Client: What is the target, and where does the antibody sit on it?

Consultant: It is a UspA domain-containing protein from Halobacteria. The site combines several loops with neighboring helices. Nothing here is measured: structures and outcomes alike are predictions.

Client: The target sequence is: MYQIVVPVDDDVDRAVAQARYVTELPGDPNEVSVIVAHAYRDTNRTTENPDEESQAVIEAINCLRDAGMAVEQRELYVPVAESILDLTADVDADAIVMSGRKRSPTGKALFGSVTQSVVLDATVPVTVVSVE

The starting antibody Fv is: VH: QVQLVQSGAEVKKPGSSVKVSCKASGYTFNDYYINWVRQAPGQGLEYLGIIDLFGGATNYNEKFKGRVTITADKSTSTAYMELSSLRSEDTAVYYCAREGLGDFDPIAEFDVWGQGTMVTVSS VL: DVVMTQSPLSLPVTLGQPASISCRSSQSLQDSEGNIKLYWFQQRPGQSPRRLIYQASNRDSGVPDRFSGSGSGTDFTLKISRVEAEDVGVYYCMQDLEVPYTFGQGTKLEIK

Predicted starting complex, target first:
Amino acid sequence: MYQIVVPVDDDVDRAVAQARYVTELPGDPNEVSVIVAHAYRDTNRTTENPDEESQAVIEAINCLRDAGMAVEQRELYVPVAESILDLTADVDADAIVMSGRKRSPTGKALFGSVTQSVVLDATVPVTVVSVE
Amino acid sequence: QVQLVQSGAEVKKPGSSVKVSCKASGYTFNDYYINWVRQAPGQGLEYLGIIDLFGGATNYNEKFKGRVTITADKSTSTAYMELSSLRSEDTAVYYCAREGLGDFDPIAEFDVWGQGTMVTVSS
Amino acid sequence: DVVMTQSPLSLPVTLGQPASISCRSSQSLQDSEGNIKLYWFQQRPGQSPRRLIYQASNRDSGVPDRFSGSGSGTDFTLKISRVEAEDVGVYYCMQDLEVPYTFGQGTKLEIK
């Protein structure tokens, strides 16, 4: 069973891009298990709306399950990068799938600081998915 | 508590330079960009440029290219804006403001501003 | 550069009455991810700007619900349903779609 950790924030398009990448991997979906890991880091700013479930998490999980993959949900703690690395070790994951950005205001940074920290400190392959 | 604290007011002569500091606290400095914006007395807001605090990359408003330099010192969590060849029309309040790098943080685009630094250019 | 045009530039309002501020951009402010890169700021006299609205319509925490933002494409509106004395100040729209980030000229709201 190939185990993938997919950390998502509240951005639906990024979360869907991560999920779609995983569904498009070659091989039998029955041999893949995915953990969708979410942080409600600043829930007081982002969850003043009535719906407490993150739409990003819902859509990522639906995408993966529709493709026939086993999916679990986990919650991350702050600091988020440390939480991702701890989870990866705890479940003995084979890979991490993060998201990037197409543009940055300086033309240099392609992804955020959490992703940079995970890439630098992870002991498993990290994929950074571009968002078009 | 997230805050940006800027250096004090300055009075400069035309042709000289000014360097304004912006010290961050209450958050991880390298996780954000710092933008610089100015406001001449009684006027609107005018953008100067941005620095990426992870790698030090910058992007400047072309209007100020060659006169503005934005730098940072990660060890002190401080960004700097230097404006050279000062003219009287550079008299303004100079602000720093943070911008998120866009993953796992809330939408942090200009959510926190410094208190402003008055720079007066007069002979 | 993206040009941001506000109207009106001066807005005298009677206490308790609604106010509406328009901002128009020279190009669409929707990025490739579908986010609208439009923000509203309030600057009270003698203070730094304060963010009110992010991504065209999302109100910041601690901003009264009488403030609302709307719009898409190139046309955006900030509304105050009932103006209060503390609302006096200058309001700016801003785009962060591309550098240089640009601001509207500002709308000075005053109580008549």

Consultant: HC and LC mark the antibody's heavy and light chain residues, and unmarked residues are the target's. Numbering runs sequentially along each chain.

Client: The first step is HC I107G, in CDR-H3, where the isoleucine has no steady target contact. Does it reduce predicted affinity?

Consultant: Yes, affinity seems to decrease, and no reliable binding pose emerges. The contacts don't explain why. The start remains the parent sequence, the best design so far.

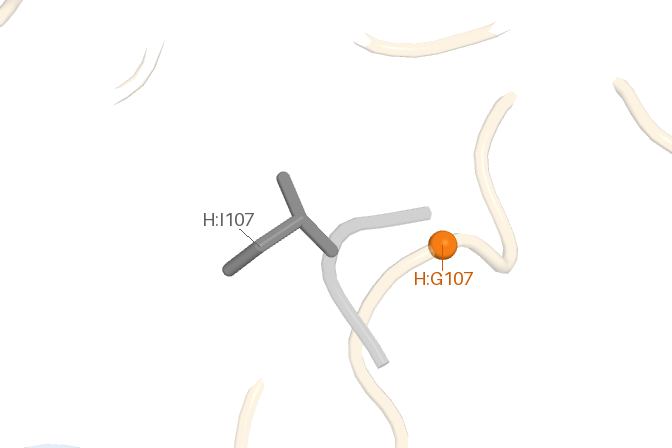
HC I107G, old side chain gray and new orange, with no target residue (blue in other close-ups) near enough to draw. Throughout, dashed lines are the polar contacts of just the one model drawn; the text goes by what most predictions agree on, which may be fewer bonds.

Client: Next is HC Y32T/F104W/P106Q. The tyrosine has no regular partner, and the proline touches D42. The phenylalanine nestles among P7, V8, D9, V80, M98 and V114, its backbone hydrogen-bonded to D9. Is modelled binding tighter or looser?

Consultant: Far looser, with no dependable pose. Tryptophan may overfill that largely hydrophobic pocket, but the changes can't be judged separately.

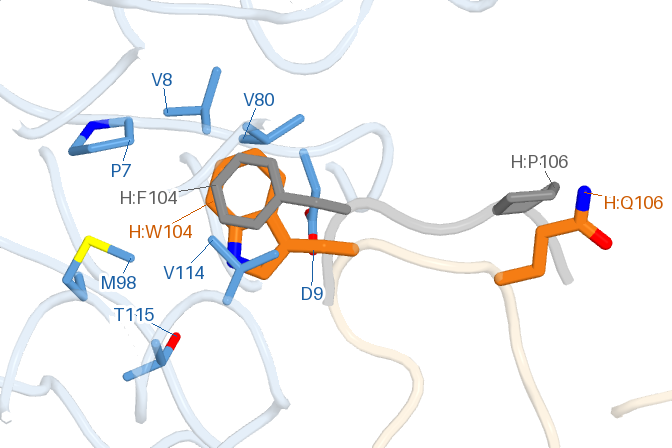
HC F104W/P106Q with P7, V8, D9, V80, M98 and V114.

Client: In HC N30I/L101D/D105N, the original asparagine lacks a steady contact, the leucine rests on S113, and the aspartate grazes R41. Is this variant predicted to be the better binder?

Consultant: Yes, predicted far better, and it becomes the parent sequence. HC D101 lies against G112 and hydrogen-bonds to the backbone and side chain of S113. HC I30 brushes S113, while HC N105 has no consistent partner. Elsewhere, HC D103 gains a salt bridge to R14. Aspartate plausibly satisfies polar groups that leucine cannot, though this step isolates no single change.

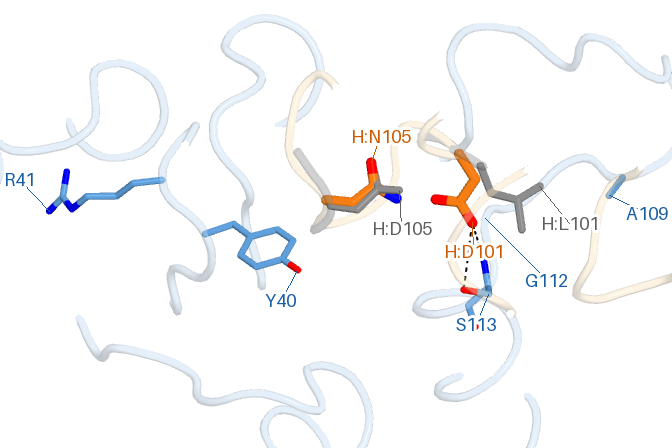
HC L101D/D105N with R41, G112 and S113.

Client: HC D31, in CDR-H1, hydrogen-bonds to S113. Does HC D31F reduce affinity?

Consultant: Yes, predicted affinity decreases. The ring leans on S113 and V114, which apparently doesn't repay the lost hydrogen bond.

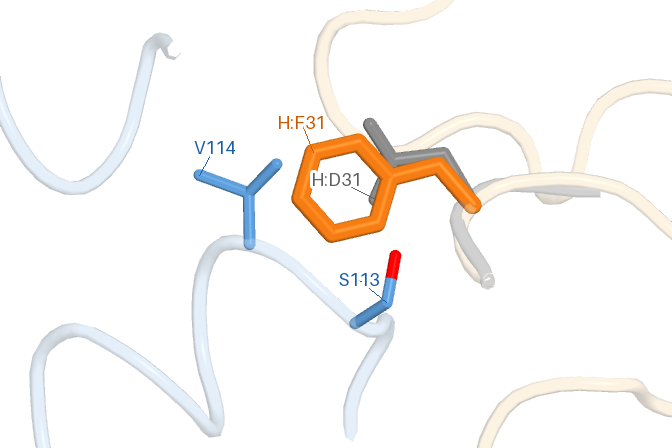
HC D31F beside S113 and V114.

Client: Now HC I50H/HC D101H/LC D96Q. HC I50 touches P105, HC D101 holds S113, and the LC D96 backbone hydrogen-bonds to R103. Tighter or looser than the parent sequence?

Consultant: Predicted looser, with a shifted pose. HC H50 bonds to the G107 backbone, HC H101 bonds to R101 and the S113 backbone, and LC Q96 skims K108. Losing the bond to the S113 side chain may matter, as may lost packing around P105, but the blame can't be divided.

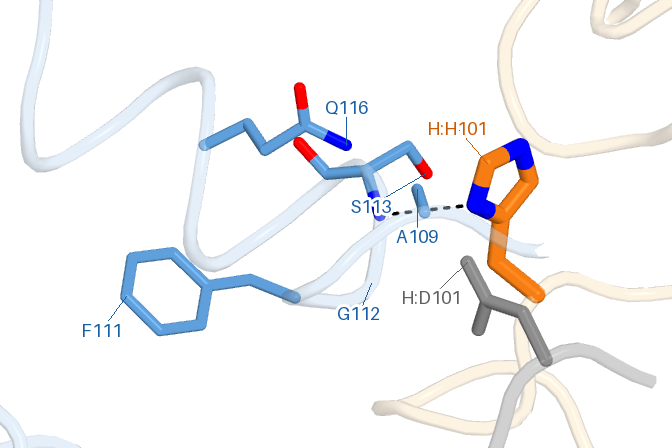
HC D101H with F111, G112, S113 and Q116.

Client: LC L97, in CDR-L3, only just reaches R103. Is LC L97A predicted to bind better?

Consultant: No, predicted comparable, so the parent sequence stays. Alanine makes the same glancing contact, suggesting that leucine's extra bulk contributes little.

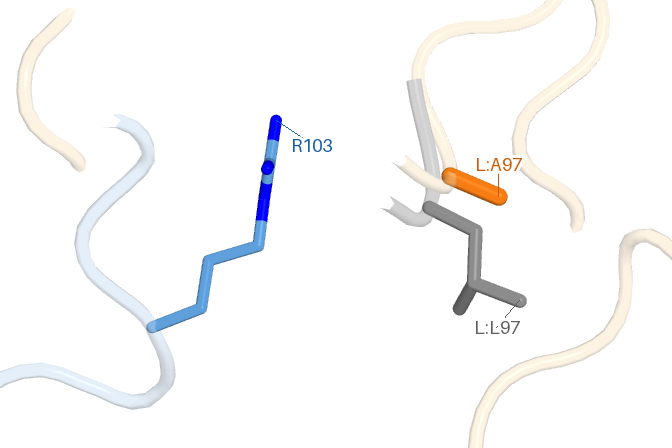
LC L97A near R103.

Client: HC F54, in CDR-H2, lies against S113 and Q116. Does HC F54L reduce affinity?

Consultant: No, computed affinity seems steady, though the change isn't kept. Leucine covers both residues and also G112, so an aromatic ring looks unnecessary here.

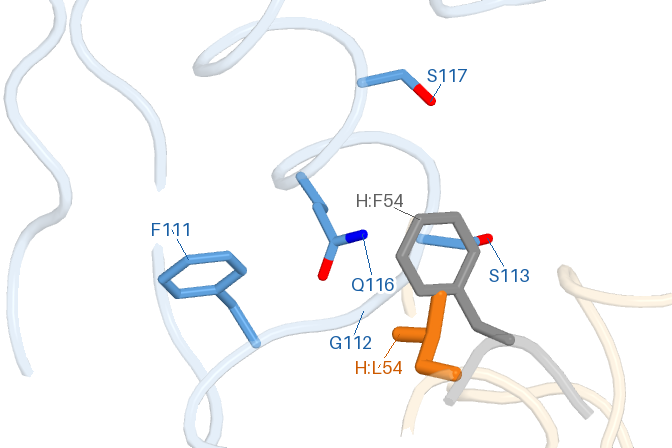
HC F54L with G112, S113 and Q116.

Client: HC F104V replaces the ring in the pocket, where it now also touches I84. Is that variant tighter or looser?

Consultant: Looser, by prediction. Valine only brushes V8, D9, R14 and R41, and HC D103 loses its salt bridge. Valine is probably too short to fill the pocket.

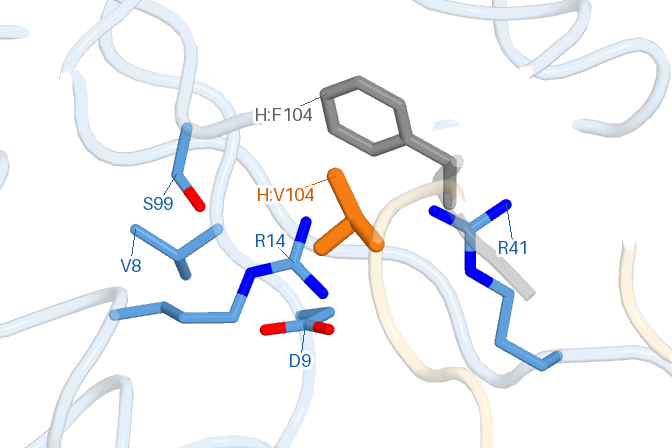
HC F104V with V8, D9, R14 and R41, the old binder laid onto the new pose.

Client: Consider HC Y33V/HC F104I/LC S61Q. The tyrosine hydrogen-bonds to R101 and rests on P105, the phenylalanine occupies the pocket, and the serine grazes T43 and N44. Is this predicted to be the better binder?

Consultant: No, predicted far worse, and its placement is uncertain. Poor pocket filling would fit the valine result, although the other changes may contribute.

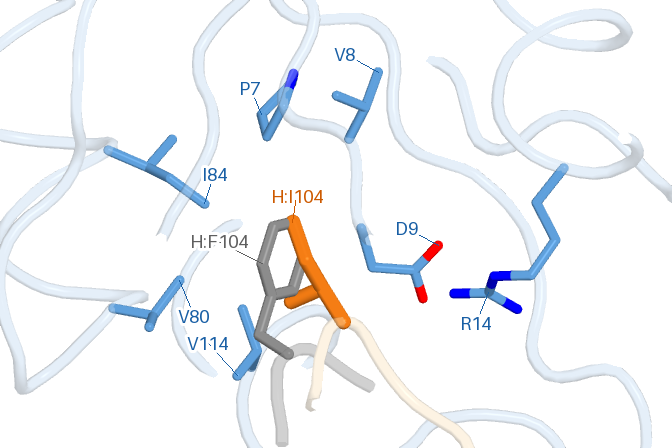
HC F104I with P7, V8, V80, I84 and V114.

Client: HC D103 sits near the like-charged D9, pairs with R14, and hydrogen-bonds to T115 and the backbones of V114 and T115. Does HC D103L reduce affinity?

Consultant: Yes, predicted affinity drops sharply, leaving no trustworthy pose. The carboxylate likely caps exposed backbone amides at the start of a helix. Leucine can neither accept those bonds nor pair with arginine.

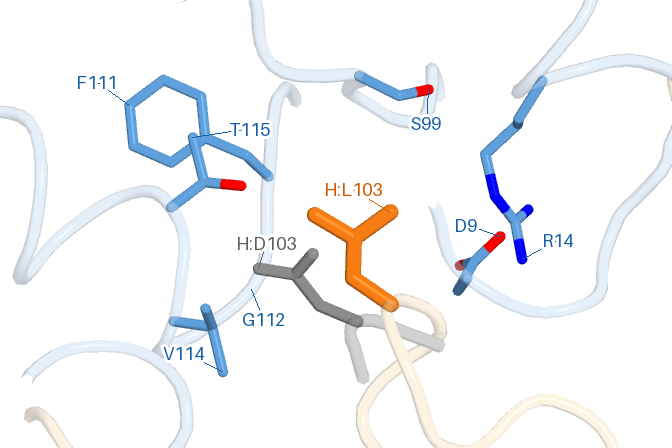
HC D103L with D9, R14, V114 and T115.

Client: HC D101G removes the side chain that touches G112 and bonds to S113. Tighter or looser?

Consultant: Predicted far looser. Glycine scarcely reaches R101, G112 and S113, and the bridge from HC D103 to R14 disappears. This single change supports a substantial role for the aspartate's hydrogen bonds, though added flexibility could also hurt.

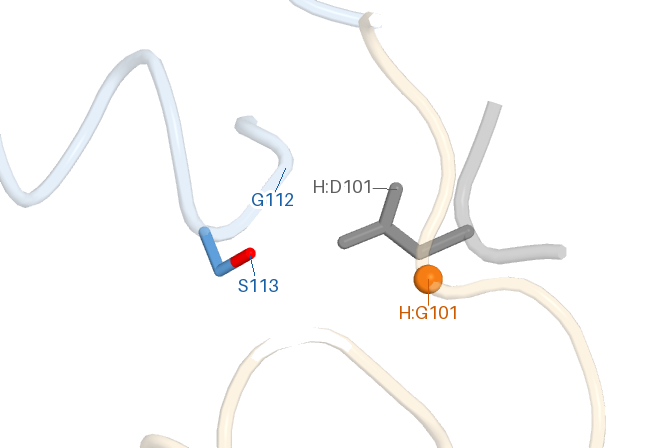
HC D101G beside G112 and S113.

Client: In the present parent sequence, HC I107 presses against D42. Is HC I107G predicted to be the better binder here?

Consultant: Yes, predicted better, and it is carried forward. Glycine makes no lasting contact, while HC P106 gains one with D9. It may let the altered loop settle more comfortably. The same change hurts the starting design, so its value appears to depend on the surrounding sequence.

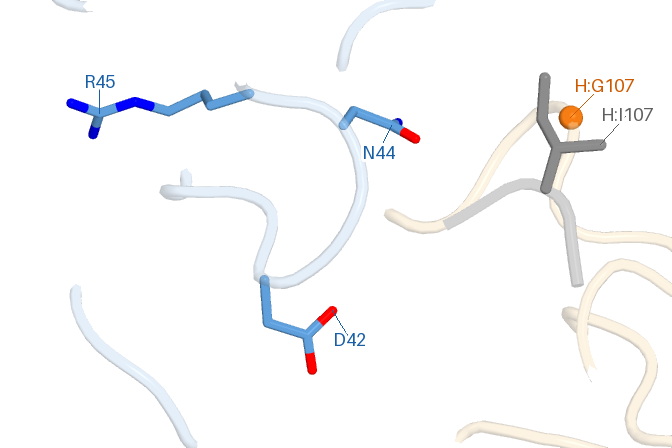
HC I107G with D42, N44 and R45.

Client: HC F104 still occupies its pocket in this new parent sequence. Does HC F104V reduce affinity now?

Consultant: Yes, expected affinity falls steeply, and no convincing pose remains. The pocket seems to need the ring in either background.

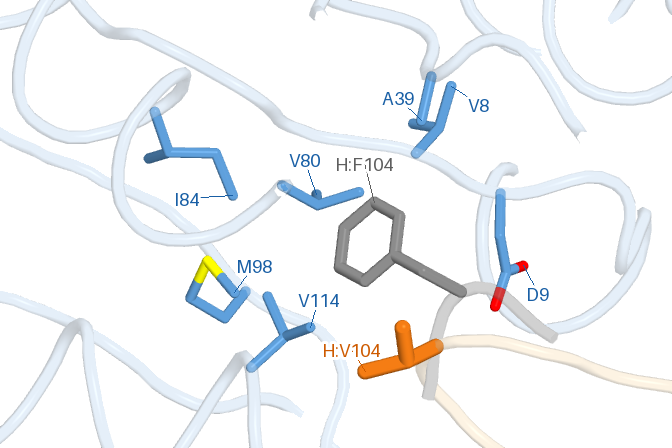
HC F104V with V8, V80, I84, M98 and V114, the variant laid onto the earlier design's pose.

Client: And HC D101G on this background, where the aspartate still contacts G112 and bonds to S113: tighter or looser?

Consultant: Looser in the prediction, though less drastically than before. Glycine again only skims R101, G112 and S113, so the missing hydrogen bonds are the likely cost.

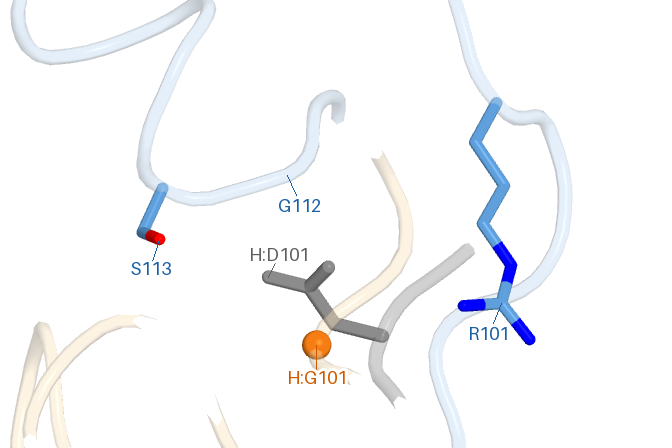
HC D101G with R101, G112 and S113.

Client: HC P106 lies along D9, D10 and D11. Is HC P106D predicted to bind better?

Consultant: Yes, predicted better, and it is kept. The aspartate forms a salt bridge with R101, and its backbone hydrogen-bonds to R45. These gains presumably outweigh the nearby negative charge of D11 and the lost contacts of HC G102 with R14 and HC F104 with M98.

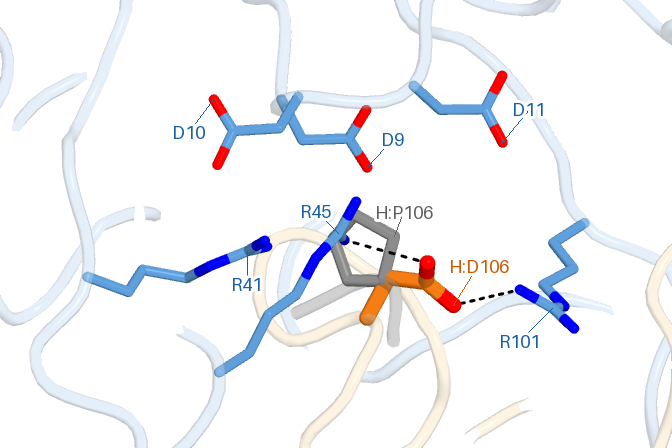
HC P106D with D9, D10, D11, R45 and R101.

Client: Which design is best overall?

Consultant: The one carrying HC N30I/L101D/D105N/P106D/I107G, predicted to bind far better than the start, with a confidently modelled interface. Its sequence is: VH: QVQLVQSGAEVKKPGSSVKVSCKASGYTFIDYYINWVRQAPGQGLEYLGIIDLFGGATNYNEKFKGRVTITADKSTSTAYMELSSLRSEDTAVYYCAREGDGDFNDGAEFDVWGQGTMVTVSS VL: DVVMTQSPLSLPVTLGQPASISCRSSQSLQDSEGNIKLYWFQQRPGQSPRRLIYQASNRDSGVPDRFSGSGSGTDFTLKISRVEAEDVGVYYCMQDLEVPYTFGQGTKLEIK

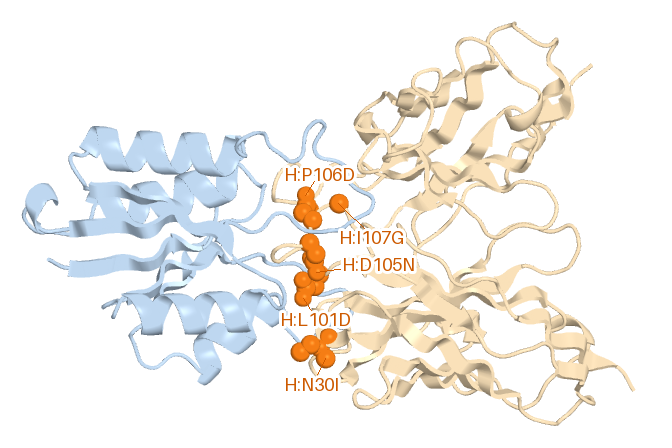
The final complex, target pale blue and binder pale orange, with side chains that differ from the start as orange spheres.

Client: What does this target want from a binder?

Consultant: The predictions favor a CDR-H3 with a hydrophobic anchor among well-placed carboxylates. HC F104 fills the pocket lined by P7, V8, V80, I84 and V114. HC D101 bonds to S113, HC D103 engages R14 and the helix start at V114 and T115, and HC D106 pairs with R101. Glycine at HC 107 is favored only after the earlier changes.

Around that core, HC Y33, HC I50 and LC V99 cover P105, and HC E99 and LC D96 pair with R103, though none is tested alone. HC 31 prefers its hydrogen-bonding aspartate to phenylalanine, whereas HC 54 and LC 97 tolerate smaller hydrophobic side chains. Above all, the predictions argue against shrinking the HC F104 anchor or removing the carboxylates of HC D101 and HC D103.